Designing a minibinder against thiamine phosphate synthase

The starting design is a 78-residue minibinder that lays two helices against thiamine phosphate synthase from Aquirufa. All structures and binding effects here are predicted by computation, and none is an experimental finding.

Target: MRKEMLGGIYLILDITMDKVELLNKLNEIIQEEIAAVQIWDNFQLDDTKLELIQEIIQMCHQNGIPVLINNQWELLGLTQLDGVHWDKIPADIQKIQQACSQDILWGITSNNDLSVVQEAKKNGFDYISFCSMFPSSTANSCDLVRFDVVQAASEMTSIPIYLAGGIKPENLDLLNELPYTGIALVSGIMSSDQPREAIKKYQLNIKK

Starting design: MRRRGGFSPEQEERLILLLEWAQISIAQILKEAKSEEEYEELVDIHLRFLRKMLRKVFSEEEAEEIYEEFKEEVERAR

This is the structural model for those sequences.
């Protein structure tokens, strides 16, 4: 497995979505250049979900795409997952890392607290994600990531940066002022009736 | 062309986003800043980002008018 996140589009999957729809859309999308896929931890694990996860992994690996799990690092022992994306770095992260293959990718969501960036650097994380960059349509808005925080992070470390939250093809060029390696997306592609066309719209607007 | 609503639908949508982004960002800075000096510094940084982003969407003259109007609102709100 590759150790580096190559940039571009990082797709986050809601596996509570209808299984047939999810797999059909994913099959279209993996024909495009995708940096990684993340399985969001908004599900209850059972045999059906585990089989779905294994199928997602098989599809992505046939196209050289790494698959990460959000938070649930124990699934590394049950599957061929390539990494873990943490919403918050656990206190015992070093013990967890020691229990895992050195080939595992480690990612973290950051916000306006630059100590997260320092901790990611200290623990050898493979990428940092900032969420949220723009307001979303939801009434329950997350805190916005300040642009000065992203700039400061890029000056503190060479760890790849992904930007997330409220990003659409129509506003992506507004992020050209920020140093990023890629963007992470949840709904902009997987909610589309034409997911392959949706991904191409994002690809056209990513900073080069 | 049209003074108040003379922007294209795309420009109008991007304007709404930029103003919302700026308002929320500044509100957060007010809550998080540890001093008046830090507040002013961070607001100035974000106003400069707003200005640059407006110039991607509008003519220089239009962007400057929008920027100055928003900046005045920020100063009134403290």
């Amino acid at each position: 497995m590759r150790k580096e996140m190559l940039g571009g589009i990082y797709l986050i999957l809601d596996i509570t979505m209808d299984k047939v729809e999810l797999l059909n859309k994913l099959n279209e999308i993996i024909q495009e250049e995708i940096a990684a896929v993340q399985i969001w931890d908004n599900f209850q694990l059972d045999d059906t979900k585990l089989e779905l996860i294994q199928e997602i992994i098989q599809m992505c690996h046939q196209n050289g795409i790494p698959v990460l799990i959000n938070n649930q690092w124990e699934l590394l022992g049950l599957t061929q997952l390539d990494g873990v994306h943490w919403d918050k770095i656990p206190a015992d992260i070093q013990k967890i890392q020691q229990a895992c293959s050195q080939d595992i990718l480690w990612g973290i969501t950051s916000n306006n607290d630059l100590s997260v960036v320092q901790e990611a650097k200290k623990n050898g994380f493979d990428y940092i994600s900032f969420c949220s960059m723009f307001p979303s349509s939801t009434a329950n808005s997350c805190d916005l990531v300040r642009f000065d925080v992203v700039q400061a992070a890029s000056e503190m470390t060479s760890i790849p940066i992904y930007l997330a939250g409220g990003i659409k093809p129509e506003n992506l060029d507004l992020l050209n002022e920020l140093p990023y390696t890629g963007i992470a997306l949840v709904s902009g592609i997987m909610s589309s009736d034409q997911p392959r066309e949706a991904i191409k719209k994002y690809q056209l607007n990513i900073k080069k | 062309m049209r003074r108040r609503g003379g922007f294209s639908p795309e420009q109008e949508e991007r304007l709404i986003l930029l103003l919302e982004w700026a308002q929320i960002s500044i509100a957060q800075i007010l809550k998080e800043a540890k001093s008046e000096e830090e507040y002013e510094e961070l607001v100035d940084i974000h106003l400069r980002f707003l200005r640059k982003m407006l110039r991607k969407v509008f003519s220089e003259e239009e962007a400057e008018e929008i920027y100055e109007e928003f900046k005045e609102e920020v100063e009134r709100a403290r």

The binder's first helix runs along target loops that carry Phe134, Pro135, Asp143, Leu144 and Arg146. Its second helix covers the target's Phe147, Asp148, Leu174 and Glu177, and both the binder's Trp21 and its Phe49 rest on Phe147. Replacements are always in the binder, and each mutant is compared with the parent sequence, the best design up to that point.

1. Is L42F deleterious to binding? Leu42, on the second helix, only grazes the target's Arg146 and Asp148. Yes, it is predicted to be severely deleterious. The mutant has no reliable bound pose, perhaps because a rigid ring does not fit where leucine does.

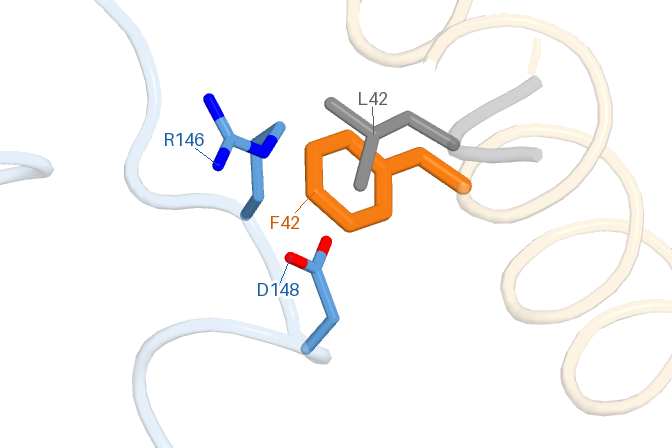
L42F beside the target's Arg146 and Asp148, with the old side chain gray, the new one orange and target residues blue. Dashes in these pictures mark polar contacts in a single prediction; the description keeps to bonds found in a majority of the models.

2. Does E32D weaken the interaction? Glu32, on the first helix, forms a salt bridge with the target's Arg146 but lies near the like-charged Asp143. No, the modelled interaction tightens, and this mutant becomes the parent sequence. Asp32 loses the bridge and remains near Asp143, so the contacts do not explain the gain.

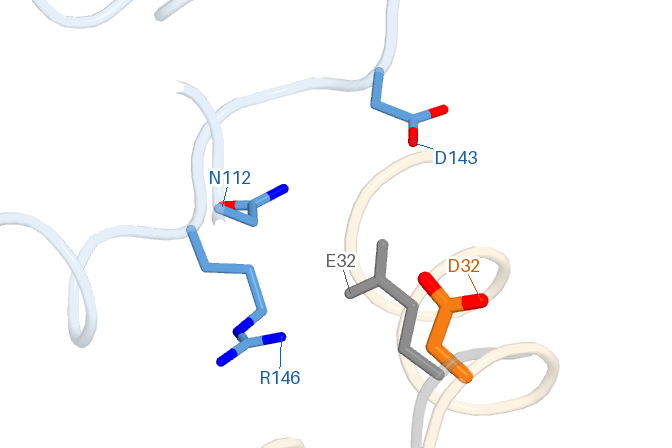
E32D with the target's Asn112, Asp143 and Arg146.

3. How does binding shift, if at all, with I24H, Q28E and K52E together? Ile24 packs against the target's Pro135 and Leu144, Gln28 touches Asp143 and hydrogen-bonds to the Leu144 backbone, and Lys52 pairs with Glu177. Predicted binding shifts sharply downward. No convincing pose emerges. Two new acids would face target acids, and histidine would bring polarity to a nonpolar contact, but the blame cannot be divided.

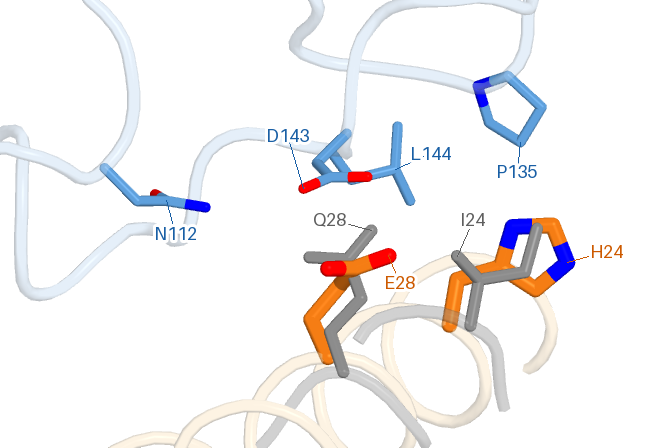
Q28E and I24H with the target's Asn112, Pro135, Asp143 and Leu144.

4. Good or bad for binding: L18Y? Leu18, on the first helix, lies against the target's Leu174. Bad, by prediction. Tyr18 merely brushes the target's Glu170, Asn171 and Asp173. The binder also loses packing on Phe134, Phe147 and Leu174, and its Glu13 approaches the like-charged Glu170. The larger ring probably nudges the binder out of position.

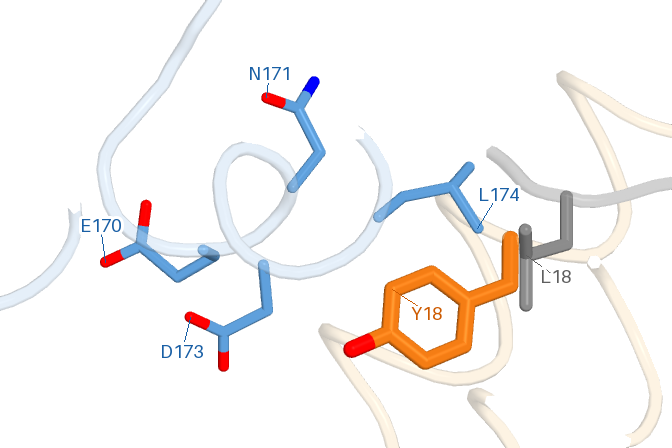
L18Y with the target's Glu170, Asn171, Asp173 and Leu174.

5. Is the combination of L17R, L42F and F49M deleterious? Leu17 sits on the target's Phe134 and Asn171, Leu42 skims Arg146 and Asp148, and Phe49 spans Phe147, Gln151, Glu177 and Leu178. Yes, the predicted harm is large. The complex cannot be placed with confidence. L42F does that alone, so this mutant says little about the other two replacements.

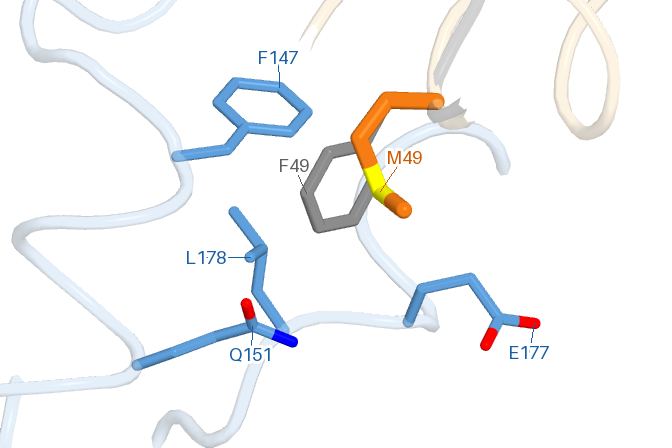
F49M, laid onto the earlier design's pose, with the target's Phe147, Gln151, Glu177 and Leu178.

6. Do P9K, I24L and I29V weaken the interaction? All lie on the first helix: Pro9 makes no lasting target contact, Ile24 touches the target's Pro135 and Leu144, and Ile29 touches Arg146. No, the interaction is predicted to tighten, and all three enter the parent sequence. Lys9 stays clear of the target, Leu24 keeps Pro135 but not Leu144, and Val29 keeps Arg146. Although the binder's Leu17 and Lys56 lose packing, its Lys31 now pairs with Asp143 and its Asp32 with Arg146. Those salt bridges may explain the gain, which cannot be assigned to any one replacement.

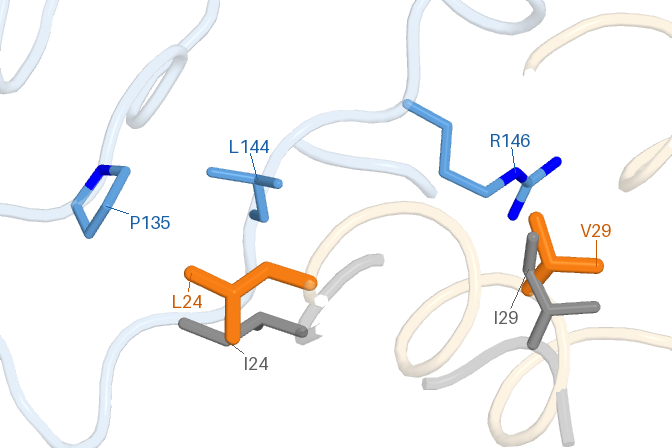
I24L and I29V with the target's Pro135, Leu144 and Arg146.

7. Which way, if any, does binding move with L18V, W21F and V29W? Leu18 meets the target's Leu174, Trp21 meets Phe134 and Phe147, and Val29 meets Arg146. It moves far downward in the prediction. No dependable pose is found. Shrinking two hydrophobic contacts could leave gaps, and tryptophan could crowd Arg146, but these effects are not separated.

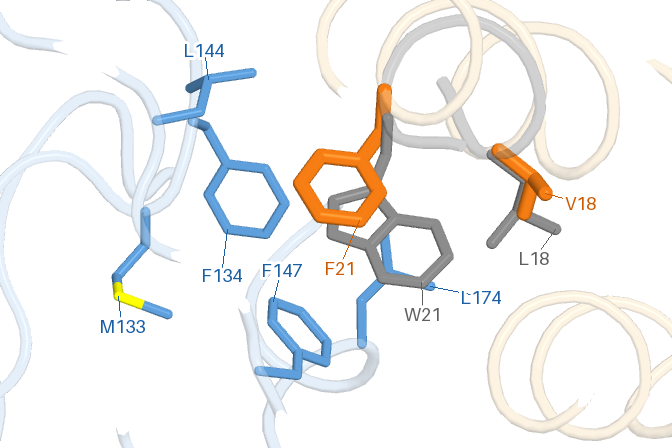
W21F and L18V with the target's Met133, Phe134, Leu144, Phe147 and Leu174.

8. Is D32T good or bad for binding? Asp32 now packs against the target's Arg146 and forms a salt bridge with it. The computed answer is very bad. The bound arrangement becomes uncertain, plausibly because neutral threonine cannot offer arginine an opposite charge.

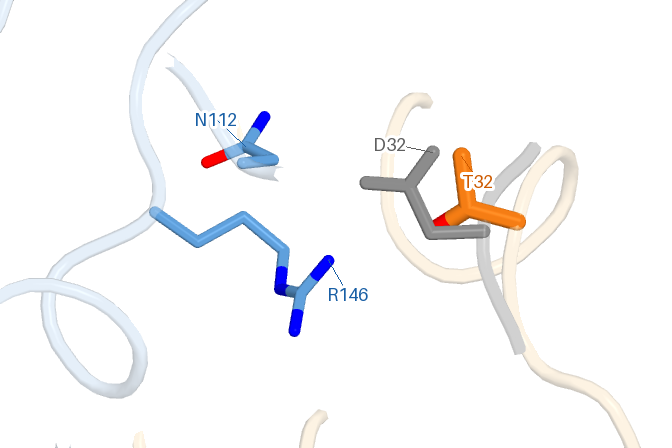
D32T, laid onto the earlier design's pose, with the target's Asn112 and Arg146.

9. Is D32G deleterious, given that it removes the same side chain from the target's Arg146? Yes, it is expected to be strongly deleterious. Gly32 hardly reaches Arg146. The binder's Gln28 trades its hydrogen bond to the target's Leu144 backbone for one to Asn112, and its His46 gains one to Asp148. Both neutral residues tried here fare poorly, suggesting that the negative charge matters.

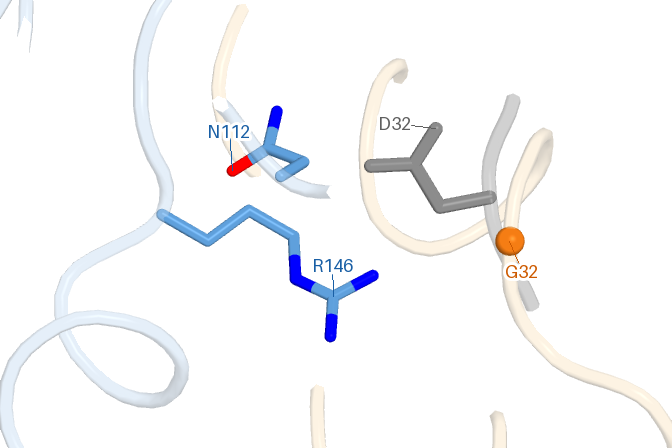
D32G with the target's Asn112 and Arg146.

10. Do L17F, Q28E and K52R weaken the interaction? Leu17 now just brushes the target's Glu170 and Asn171. Gln28 touches Asp143, Leu144 and Arg146 and bonds to the Leu144 backbone, while Lys52 pairs with Glu177. Yes, they weaken the modelled interaction. Phe17 reaches Phe134 and Asn171, and Arg52 keeps the bridge, but Glu28 swaps its backbone bond for one to Asn112 and puts negative charge beside Asp143. The binder's Lys56 switches from Glu177 to Asp173, which its Arg14 releases. Repulsion at position 28 is a plausible cause, though untested alone.

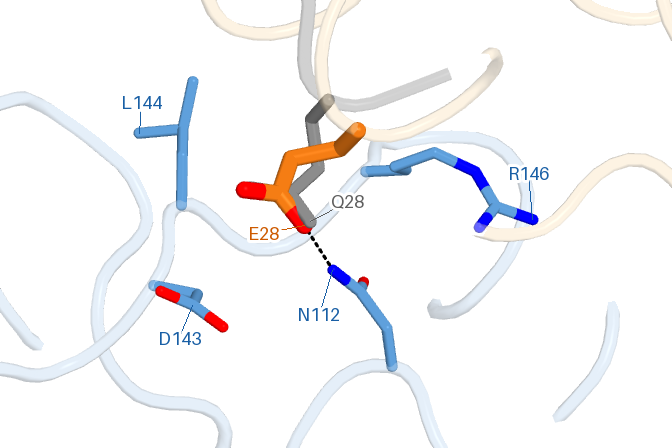
Q28E with the target's Asn112, Asp143, Leu144 and Arg146.

11. Does binding shift with E20G? Glu20, on the first helix, touches the target's Pro135 only lightly. It shifts steeply downward in the model. Gly20 has no stable target contact, and the binder's Phe49 leaves Gln151 while its Met53 gains Glu177. These changes seem small for such a loss; glycine may loosen the helix itself.

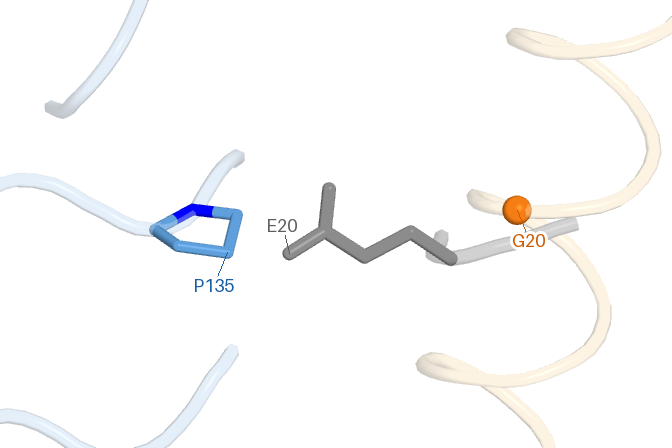
E20G with the target's Pro135.

12. Good or bad for binding: K31Y? Lys31, on the first helix, forms a salt bridge with the target's Asp143. Very bad, the prediction says. Tyr31 makes no persistent contact, so the likely cost is a charge pair lost with nothing in return.

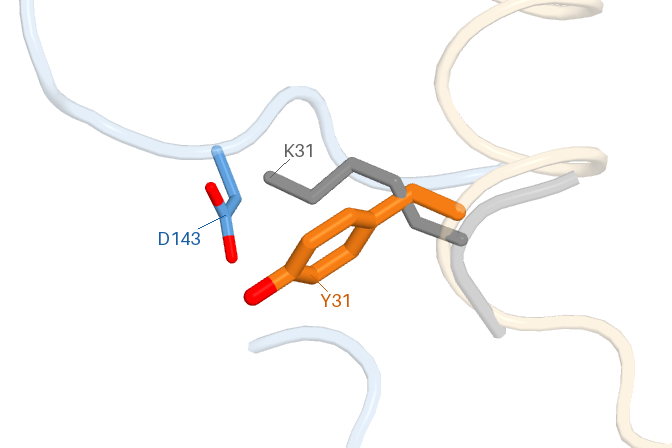
K31Y with the target's Asp143.

13. Is K56I deleterious to binding? Lys56, on the second helix, forms a salt bridge with the target's Glu177. No, it is predicted to be advantageous, and it joins the parent sequence. Ile56 packs against the target's Asp173 and Leu174. The binder's Leu17 settles onto Phe134, Pro135 and Asn171, although its Val29 leaves Arg146. Nonpolar packing probably outweighs this bridge, especially as the binder's Lys52 still pairs with Glu177.

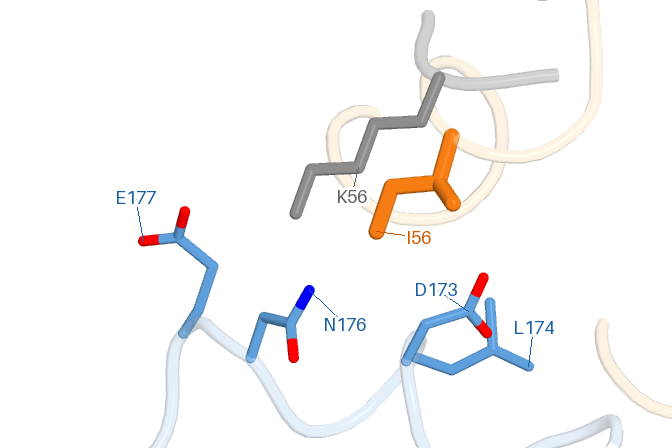
K56I with the target's Asp173, Leu174, Asn176 and Glu177.

14. Does S25R weaken the interaction? Ser25, on the first helix, makes faint contact with the target's Leu144. Yes, the computed interaction weakens greatly. Arg25 bonds to the Leu144 backbone and packs against Leu144 and Arg146, but brings positive charge beside that arginine. The binder's Trp21 loses Phe134, and its Leu17 loses Pro135. Repulsion and crowding probably outweigh the added contacts.

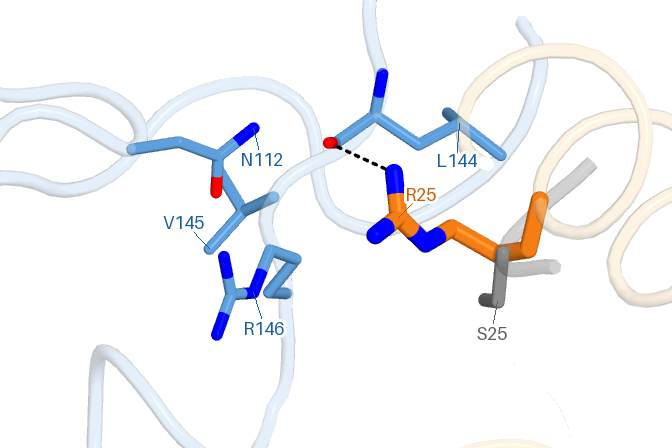
S25R with the target's Asn112, Leu144, Val145 and Arg146.

15. What shift, if any, comes with L24R? Leu24 rests on the target's Pro135. Predicted binding hardly shifts, and the parent sequence stays. Arg24 hydrogen-bonds to the target's Cys142 backbone, while both it and the binder's Leu17 give up Pro135. The gain and losses may roughly cancel.

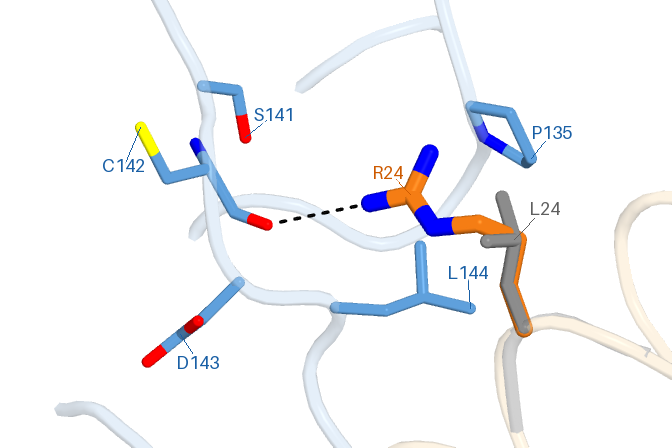
L24R with the target's Pro135, Ser141, Cys142, Asp143 and Leu144.

The best design overall comes from mutant 13 and carries P9K, I24L, I29V, E32D and K56I. It is predicted to bind far better than the starting design, with a confidently modelled interface.

Final design: MRRRGGFSKEQEERLILLLEWAQLSIAQVLKDAKSEEEYEELVDIHLRFLRKMLRIVFSEEEAEEIYEEFKEEVERAR

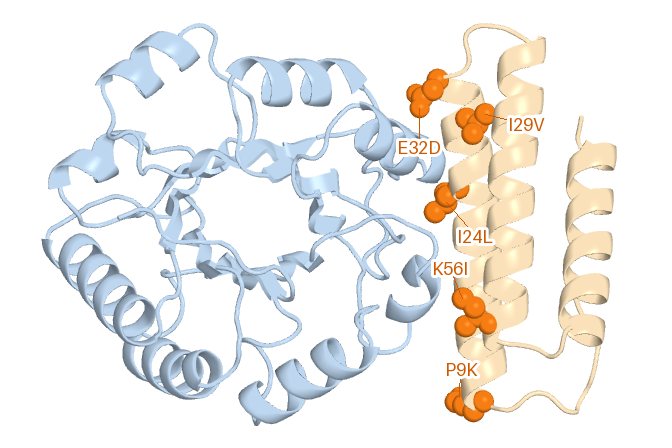
The final complex, with the target pale blue, the binder pale orange and side chains that differ from the start as orange spheres.

What, then, does this target want? The predictions favor a hydrophobic center, with the binder's Leu17, Trp21, Phe49 and Met53 covering the target's Phe134 and Phe147, though none of these is tested alone. Aliphatic side chains at binder positions 18 and 56 suit the target's Leu174.

Around that center, the predictions favor matched charges: the binder's Lys31 against Asp143, Asp32 against Arg146, Arg14 against Asp173 and Lys52 against Glu177. The binder's His46 bonds to the Phe147 backbone, and position 24 accepts leucine or arginine. The predictions disfavor aromatic replacements at binder positions 18, 31 and 42, glycine at 20, a neutral residue at 32, arginine at 25 and, less certainly, an acid at 28.